Biochemist: The target is an HPt domain-containing protein from Chitinophaga, and the binder is a nanobody.

Target sequence: MRNSAEKLRQLANVATPAYSFEYLLLVSAGDYKFLKEIASMYLDALLEYVNSCRQLAADKDLDTLKHQTHKIATSFKSLGMDYLQPCFDQIKHTGAWDNATNDSINILINTAENNVPLVRKDLDL

Starting nanobody: QVQLQESGGGLVQPGGSLRLSCAASGFSSRNTIMSWVRQAPGEGREWVSFIRLETGKKYYADSVKGRFTIARDNVKNTLYLLMDSLKSDDTAVYYCAKVKLDDDNQLVIYWGQGTQVTVSS

In silico complex, binder last:
Amino acid sequence: MRNSAEKLRQLANVATPAYSFEYLLLVSAGDYKFLKEIASMYLDALLEYVNSCRQLAADKDLDTLKHQTHKIATSFKSLGMDYLQPCFDQIKHTGAWDNATNDSINILINTAENNVPLVRKDLDL
Amino acid sequence: QVQLQESGGGLVQPGGSLRLSCAASGFSSRNTIMSWVRQAPGEGREWVSFIRLETGKKYYADSVKGRFTIARDNVKNTLYLLMDSLKSDDTAVYYCAKVKLDDDNQLVIYWGQGTQVTVSS
Repeated sequence: MRNSAEKLRQLANVATPAYSFEYLLLVSAGDYKFLKEIASMYLDALLEYVNSCRQLAADKDLDTLKHQTHKIATSFKSLGMDYLQPCFDQIKHTGAWDNATNDSINILINTAENNVPLVRKDLDL
Repeated sequence: QVQLQESGGGLVQPGGSLRLSCAASGFSSRNTIMSWVRQAPGEGREWVSFIRLETGKKYYADSVKGRFTIARDNVKNTLYLLMDSLKSDDTAVYYCAKVKLDDDNQLVIYWGQGTQVTVSS
């Protein structure tokens, strides 16, 4: 029999700078299964963003990139990835799809691809 | 803009059954969880059951598993909680809640007004 209270305590003690469950623990109000489903929605949004970015880069669609990056910033931050703020800011203020934009996108893509599997493992997803 | 209206609560004897309904003004399935939450007197809120609308995946609290069934009607935009084998510990106000990511991917929870379920011992 799984102990949801024990799992919640374990998630509170995850000591990694790459992501955090602090926000999800707050909004789940102590329900581990609910926390997992909220997290799953955020993880799905991150992977959808990553897939979209590859097509946007092929098309150089800066306006759509700005719109989608603005929306996804909340999902990254809700998982404790506030350190990505410079990437969000660069994309917000750029006037062209330049090398800095490519660098920002690559950081966002690589961070999501590295962290999503780890978050899933931590949450038994 | 989102409105949730619960109904179906009432007084019932132990071992009895009730069906709660939650009529929603809209039933978008993308990034949406529909749920039932209860609050007994003097206690915090407890997530009783929820369903991810996009996938149909259902969850139940251990305290109600095997006794309660969550269901939805996409034509009527209505969420149901079928409660069987009711116990005095099930006495609570039951809320329908819609949990979703909004257009900015922020988590938003919409709450209904609640319906009282009383299981007299």

Where do they meet?

Structural biologist: Every structure and binding outcome here is computed, not measured. The site is mostly helical. The target offers hydrophobic Val27, Phe34, Ile38, Met41, Tyr42 and Ile72, acidic Glu37, Asp44 and Glu48, and basic Lys33 and Lys71. Numbering is sequential along each chain, with no antibody scheme, and each mutant is compared with the incumbent, the best design so far.

Biochemist: I'm considering p.Ile33Met in CDR1 with p.Asn105Leu in CDR3. Is that mutant predicted to bind better or worse?

Structural biologist: Ile33 rests against the target's Phe34, Glu37 and Met41, while Asn105 only grazes the area around target Lys71 and Ile72. Predicted binding improves, and both mutations carry forward. Met33 trades Met41 for target Ile38, and Leu105 settles against Lys71 and Ile72. Binder Asp103 gains a backbone hydrogen bond to Lys71, though binder Asp62 loses its salt bridge to target Lys33. Better hydrophobic packing is plausible, but neither mutation can be credited separately.

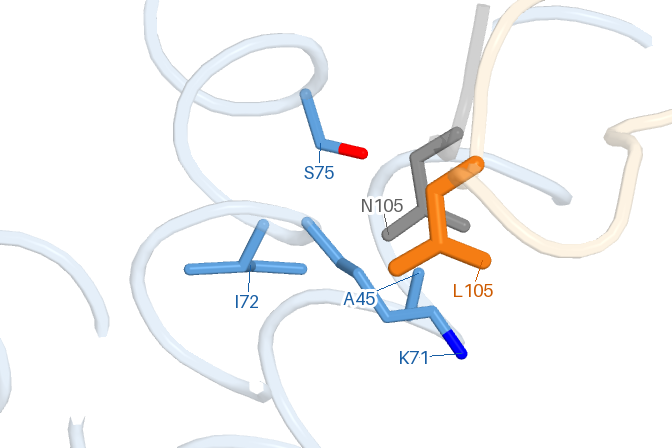
The p.Asn105Leu site, with the old side chain gray, the new one orange, and target Ala45, Lys71, Ile72 and Ser75 blue. Dashes in these pictures mark polar contacts in a single prediction; some don't hold up in repeat predictions, and the text doesn't count them.

Biochemist: Does p.Asp104Asn raise, lower or preserve modelled binding?

Structural biologist: Asp104, in CDR3, just brushes the target's Lys71 and Thr74. The mutation preserves predicted binding, so the incumbent stays. Asn104 is equally peripheral, suggesting that the charge matters little.

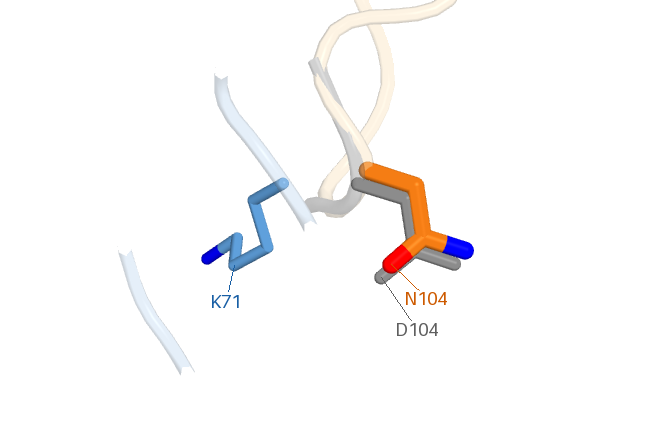
The p.Asp104Asn site beside target Lys71.

Biochemist: How does p.Asn31Tyr look for binding?

Structural biologist: Asn31, in CDR1, scarcely reaches the target's Met41. The mutant looks promising: modelled binding improves, making it the incumbent. Tyr31 lies against target Met41, Asp44 and Ala45 and hydrogen-bonds to Glu48. The ring probably spans a gap that asparagine cannot, delivering its hydroxyl to the carboxylate.

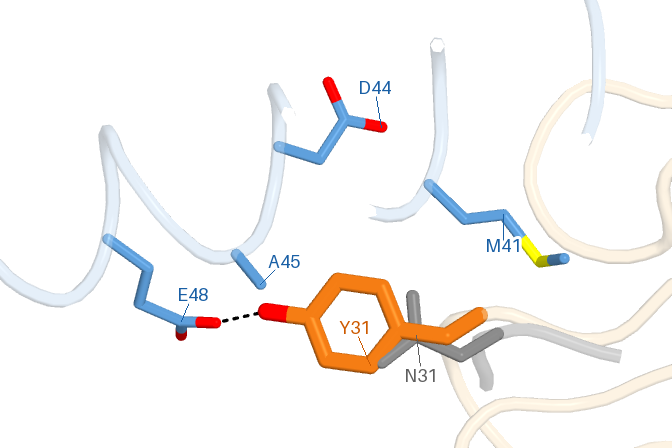
The p.Asn31Tyr site with target Met41, Asp44, Ala45 and Glu48.

Biochemist: Would p.Arg52Tyr with p.Leu101Tyr be expected to bind less well than the incumbent?

Structural biologist: Arg52, in CDR2, forms a salt bridge with target Asp44, hydrogen-bonds to Ser40 and leans on Met41. Leu101, in CDR3, contacts target Met41 and Tyr42. Yes, it is predicted to bind far less well. No reliable binding arrangement emerges, so the new contacts are unknown. Lost charge pairing or crowding by the rings could be responsible.

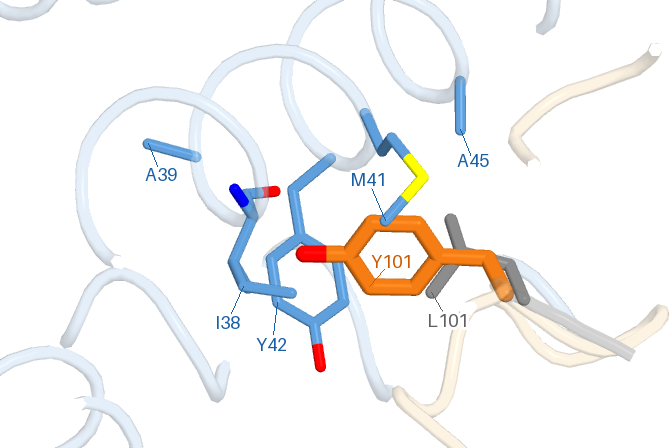
The p.Leu101Tyr site, overlaid on the incumbent's pose, with target Ile38, Met41, Tyr42 and Ala45.

Biochemist: If I order p.Thr32Ile with p.Arg52Ser, should I expect better or worse binding?

Structural biologist: Thr32, in CDR1, only skims target Met41, while Arg52 engages Ser40, Met41 and Asp44 on the same helix. Expect much worse binding. This mutant cannot be placed with confidence. Serine lacks arginine's reach and charge, which may explain it, although Ile32 could contribute.

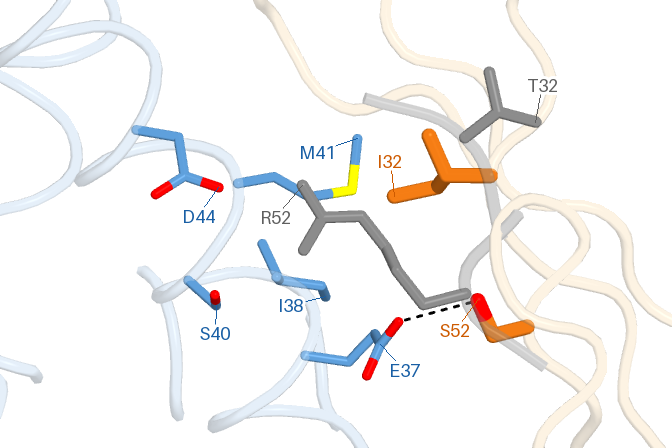
The p.Arg52Ser and p.Thr32Ile sites with target Glu37, Ser40, Met41 and Asp44.

Biochemist: Tell me whether p.Arg52Tyr with p.Asp104Asn raises, lowers or preserves computed binding.

Structural biologist: Arg52 has those same partners, and Asp104 hardly meets target Lys71. The pair lowers predicted binding greatly. Tyr52 still contacts target Met41 and hydrogen-bonds to Asp44, but the salt bridge and the bond to Ser40 disappear. Since p.Asp104Asn alone is about neutral in an earlier design, losing arginine is the likely cause.

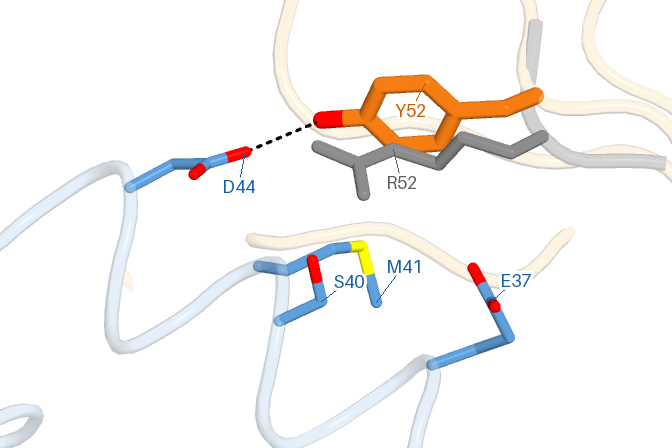
The p.Arg52Tyr site with target Glu37, Ser40, Met41 and Asp44.

Biochemist: What is the outlook for p.Met34Leu?

Structural biologist: The binder's Met34, in CDR1, has no consistent target contact. The outlook is unremarkable, with computed binding about unchanged and the incumbent retained. Leu34 has no steady contact either, so the position probably lies outside the interface.

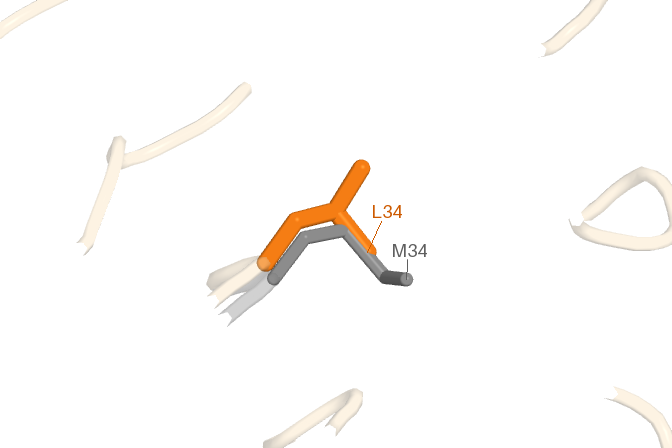
The p.Met34Leu site, with no target residue near enough to draw.

Biochemist: Would p.Arg30His weaken modelled binding?

Structural biologist: Arg30, in CDR1, forms a salt bridge with target Glu48. No, the mutant is predicted to bind about as well, and the incumbent stands. His30 makes only glancing contact with Glu48, so that bridge appears dispensable, perhaps because water competes for the charges.

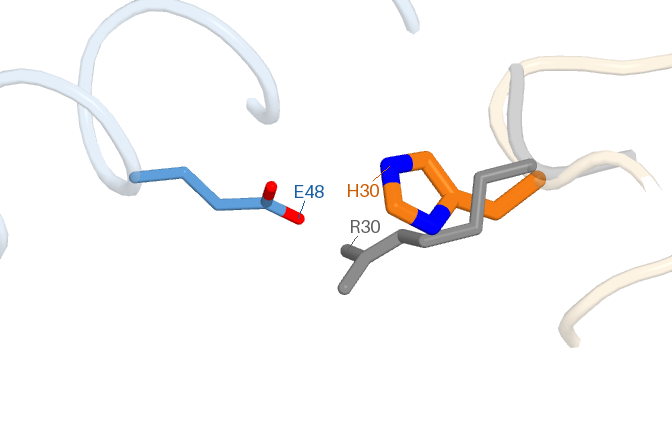
The p.Arg30His site beside target Glu48.

Biochemist: Is p.Arg30Tyr with p.Phe50Met expected to be a better or worse binder?

Structural biologist: Arg30 pairs with target Glu48, and Phe50, in CDR2, sits against target Lys33, Phe34 and Glu37. Worse; predicted binding drops. Tyr30 finds no lasting contact, while Met50 keeps the same neighbours as phenylalanine. Flexible methionine may fill the space less well than a ring, but the contacts don't settle which mutation is responsible.

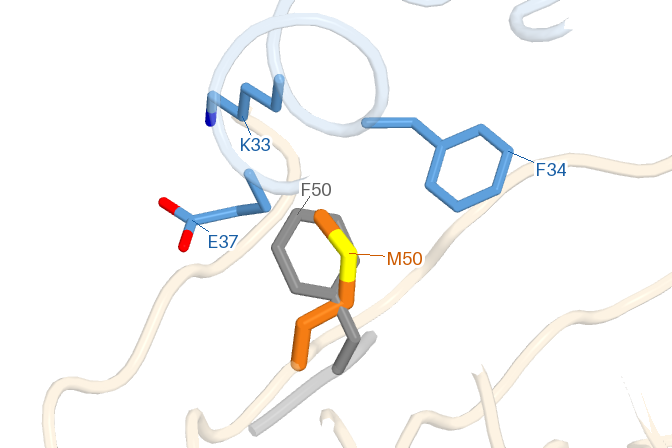
The p.Phe50Met site with target Lys33, Phe34 and Glu37.

Biochemist: Does combining p.Arg30Lys and p.Tyr59Gly raise, lower or preserve computed binding?

Structural biologist: Arg30 has its bridge to target Glu48. Tyr59, in CDR2, lies against target Lys33 and Glu37, hydrogen-bonding to the latter. The combination raises predicted binding and becomes the incumbent. Lys30 keeps the bridge, and Gly59 gives up tyrosine's contacts. Binder Lys57 now rests against target Glu37, while binder Phe50 loses its packing with target Phe34. Removing the ring may let CDR2 settle differently, though neither mutation is tested alone.

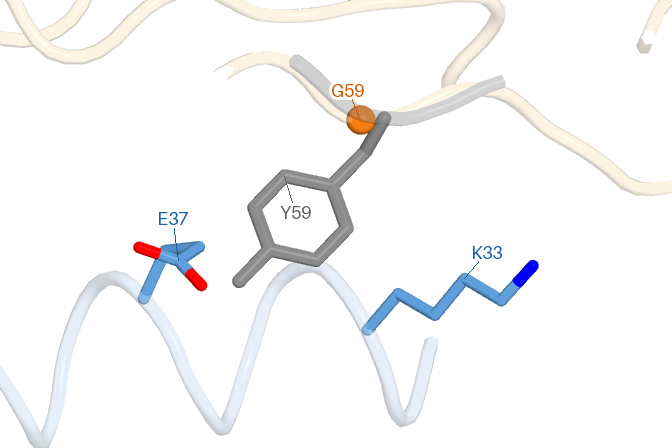
The p.Tyr59Gly site with target Lys33 and Glu37.

Biochemist: How does p.Leu107Phe look?

Structural biologist: Leu107, in CDR3, nestles against the target's Val27 and Ile38. The mutant looks poor; modelled binding deteriorates sharply. Phe107 keeps Ile38 but contacts target Phe34 in place of Val27. Both side chains are hydrophobic, so shape is probably the issue.

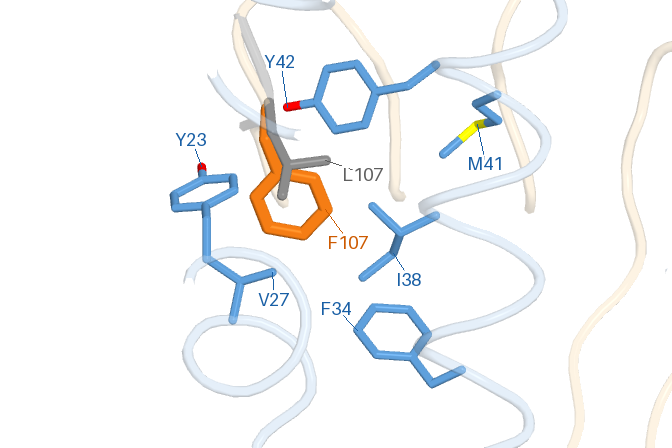
The p.Leu107Phe site with target Tyr23, Val27, Phe34 and Ile38.

Biochemist: Is p.Thr32Arg with p.Phe50Ser predicted to bind less well?

Structural biologist: Thr32 lightly brushes target Met41, and Phe50 covers target Lys33 and Glu37. Yes, far less well in the prediction, which yields no dependable pose. Serine might leave a cavity, or arginine might disturb CDR1; their effects can't be separated.

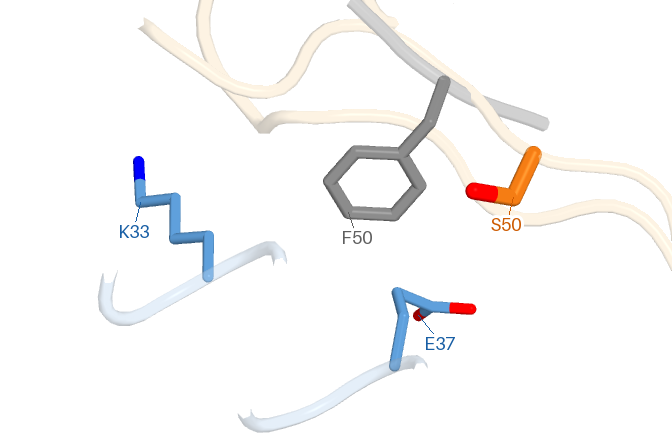
The p.Phe50Ser site with target Lys33 and Glu37.

Biochemist: Suppose I order p.Leu107His. Better or worse?

Structural biologist: This again replaces the leucine against target Val27 and Ile38. Worse; predicted binding falls steeply. The mutant's placement is too uncertain to read contacts, but a polar ring presumably suits that hydrophobic patch poorly in both shape and chemistry.

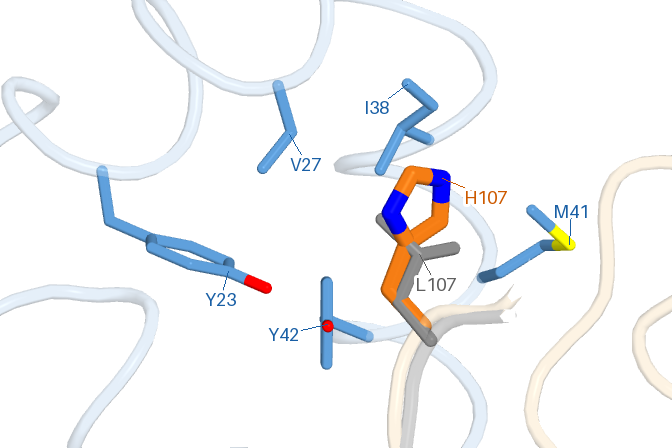
The p.Leu107His site with target Tyr23, Val27, Ile38 and Tyr42.

Biochemist: Which way does p.Tyr31Lys move predicted binding, if at all?

Structural biologist: In the incumbent, Tyr31 rests on target Asp44 and Ala45 and hydrogen-bonds to Glu48. The mutation lowers computed binding greatly. Lys31 forms a salt bridge with Glu48, while binder Lys30 loses its own. Binder Arg52 gains a bridge to target Glu37 but loses its bond to Ser40. Charge pairing apparently cannot replace the ring's packing.

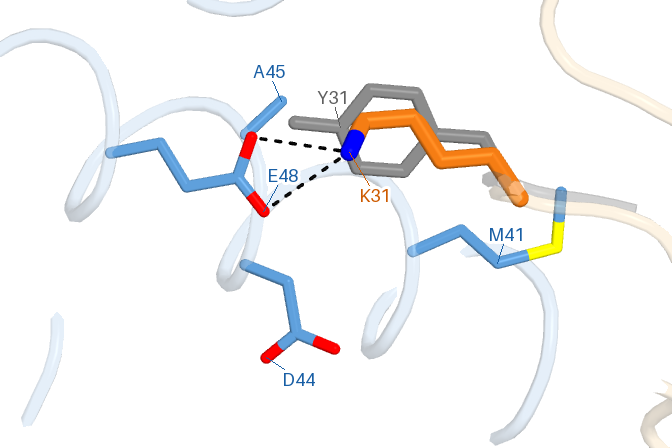
The p.Tyr31Lys site with target Met41, Asp44, Ala45 and Glu48.

Biochemist: How does p.Tyr31Asn with p.Asp104Asn look for binding?

Structural biologist: Tyr31 engages target Asp44, Ala45 and Glu48, while Asp104 only grazes target Lys71. Poor; predicted binding is far weaker. Asn31 merely brushes target Met41, Asn104 stays peripheral, and binder Arg52 again loses its bond to target Ser40. Given the earlier single mutants at both positions, losing tyrosine is the likely cause.

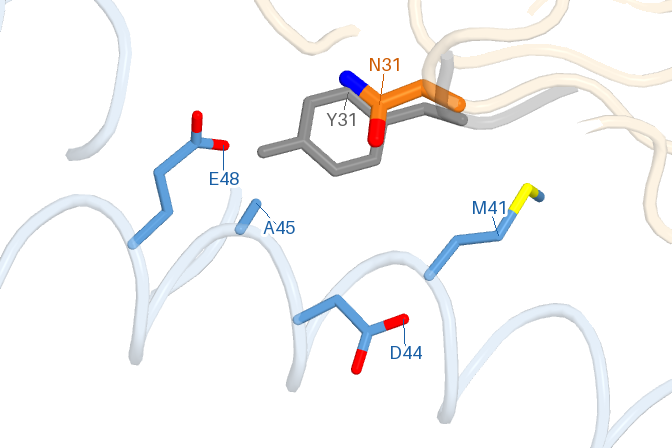
The p.Tyr31Asn site with target Met41, Asp44, Ala45 and Glu48.

Biochemist: Which design comes out best overall?

Structural biologist: The one carrying p.Arg30Lys, p.Asn31Tyr, p.Ile33Met, p.Tyr59Gly and p.Asn105Leu. It is predicted to bind far better than the starting nanobody, with moderate confidence in the modelled interface.

Final sequence: QVQLQESGGGLVQPGGSLRLSCAASGFSSKYTMMSWVRQAPGEGREWVSFIRLETGKKGYADSVKGRFTIARDNVKNTLYLLMDSLKSDDTAVYYCAKVKLDDDLQLVIYWGQGTQVTVSS

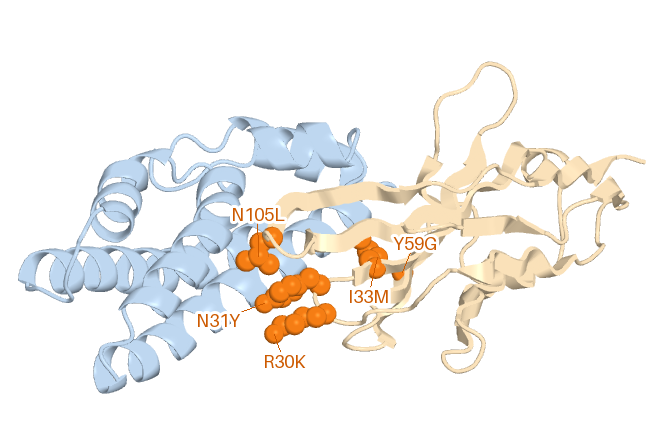
The whole final complex, with the target pale blue, the binder pale orange, and side chains that differ from the start as orange spheres.

Biochemist: So what does this target want from a binder?

Structural biologist: The predictions most clearly favor three binder residues. Tyr31 lays a ring over target Asp44 and Ala45 and offers a hydrogen bond to Glu48. Arg52 supplies a long, positive side chain for target Ser40, Met41 and Asp44. Leu107 fits a branched aliphatic group against target Val27 and Ile38.

With evidence only from paired mutations, they also favor hydrophobic side chains around that core: Met33 against target Phe34, Phe50 against target Lys33 and Glu37, Leu101 against target Met41 and Tyr42, and Leu105 against target Lys71 and Ile72. The binder's Gly59 is favored together with Lys30, while single swaps at its positions 30, 34 and 104 make little difference.

They argue against rings at binder position 107, against giving up arginine at 52 and, less certainly, against replacing the ring at 50. At 31, they favor keeping tyrosine's packing over a short polar side chain or even a new salt bridge.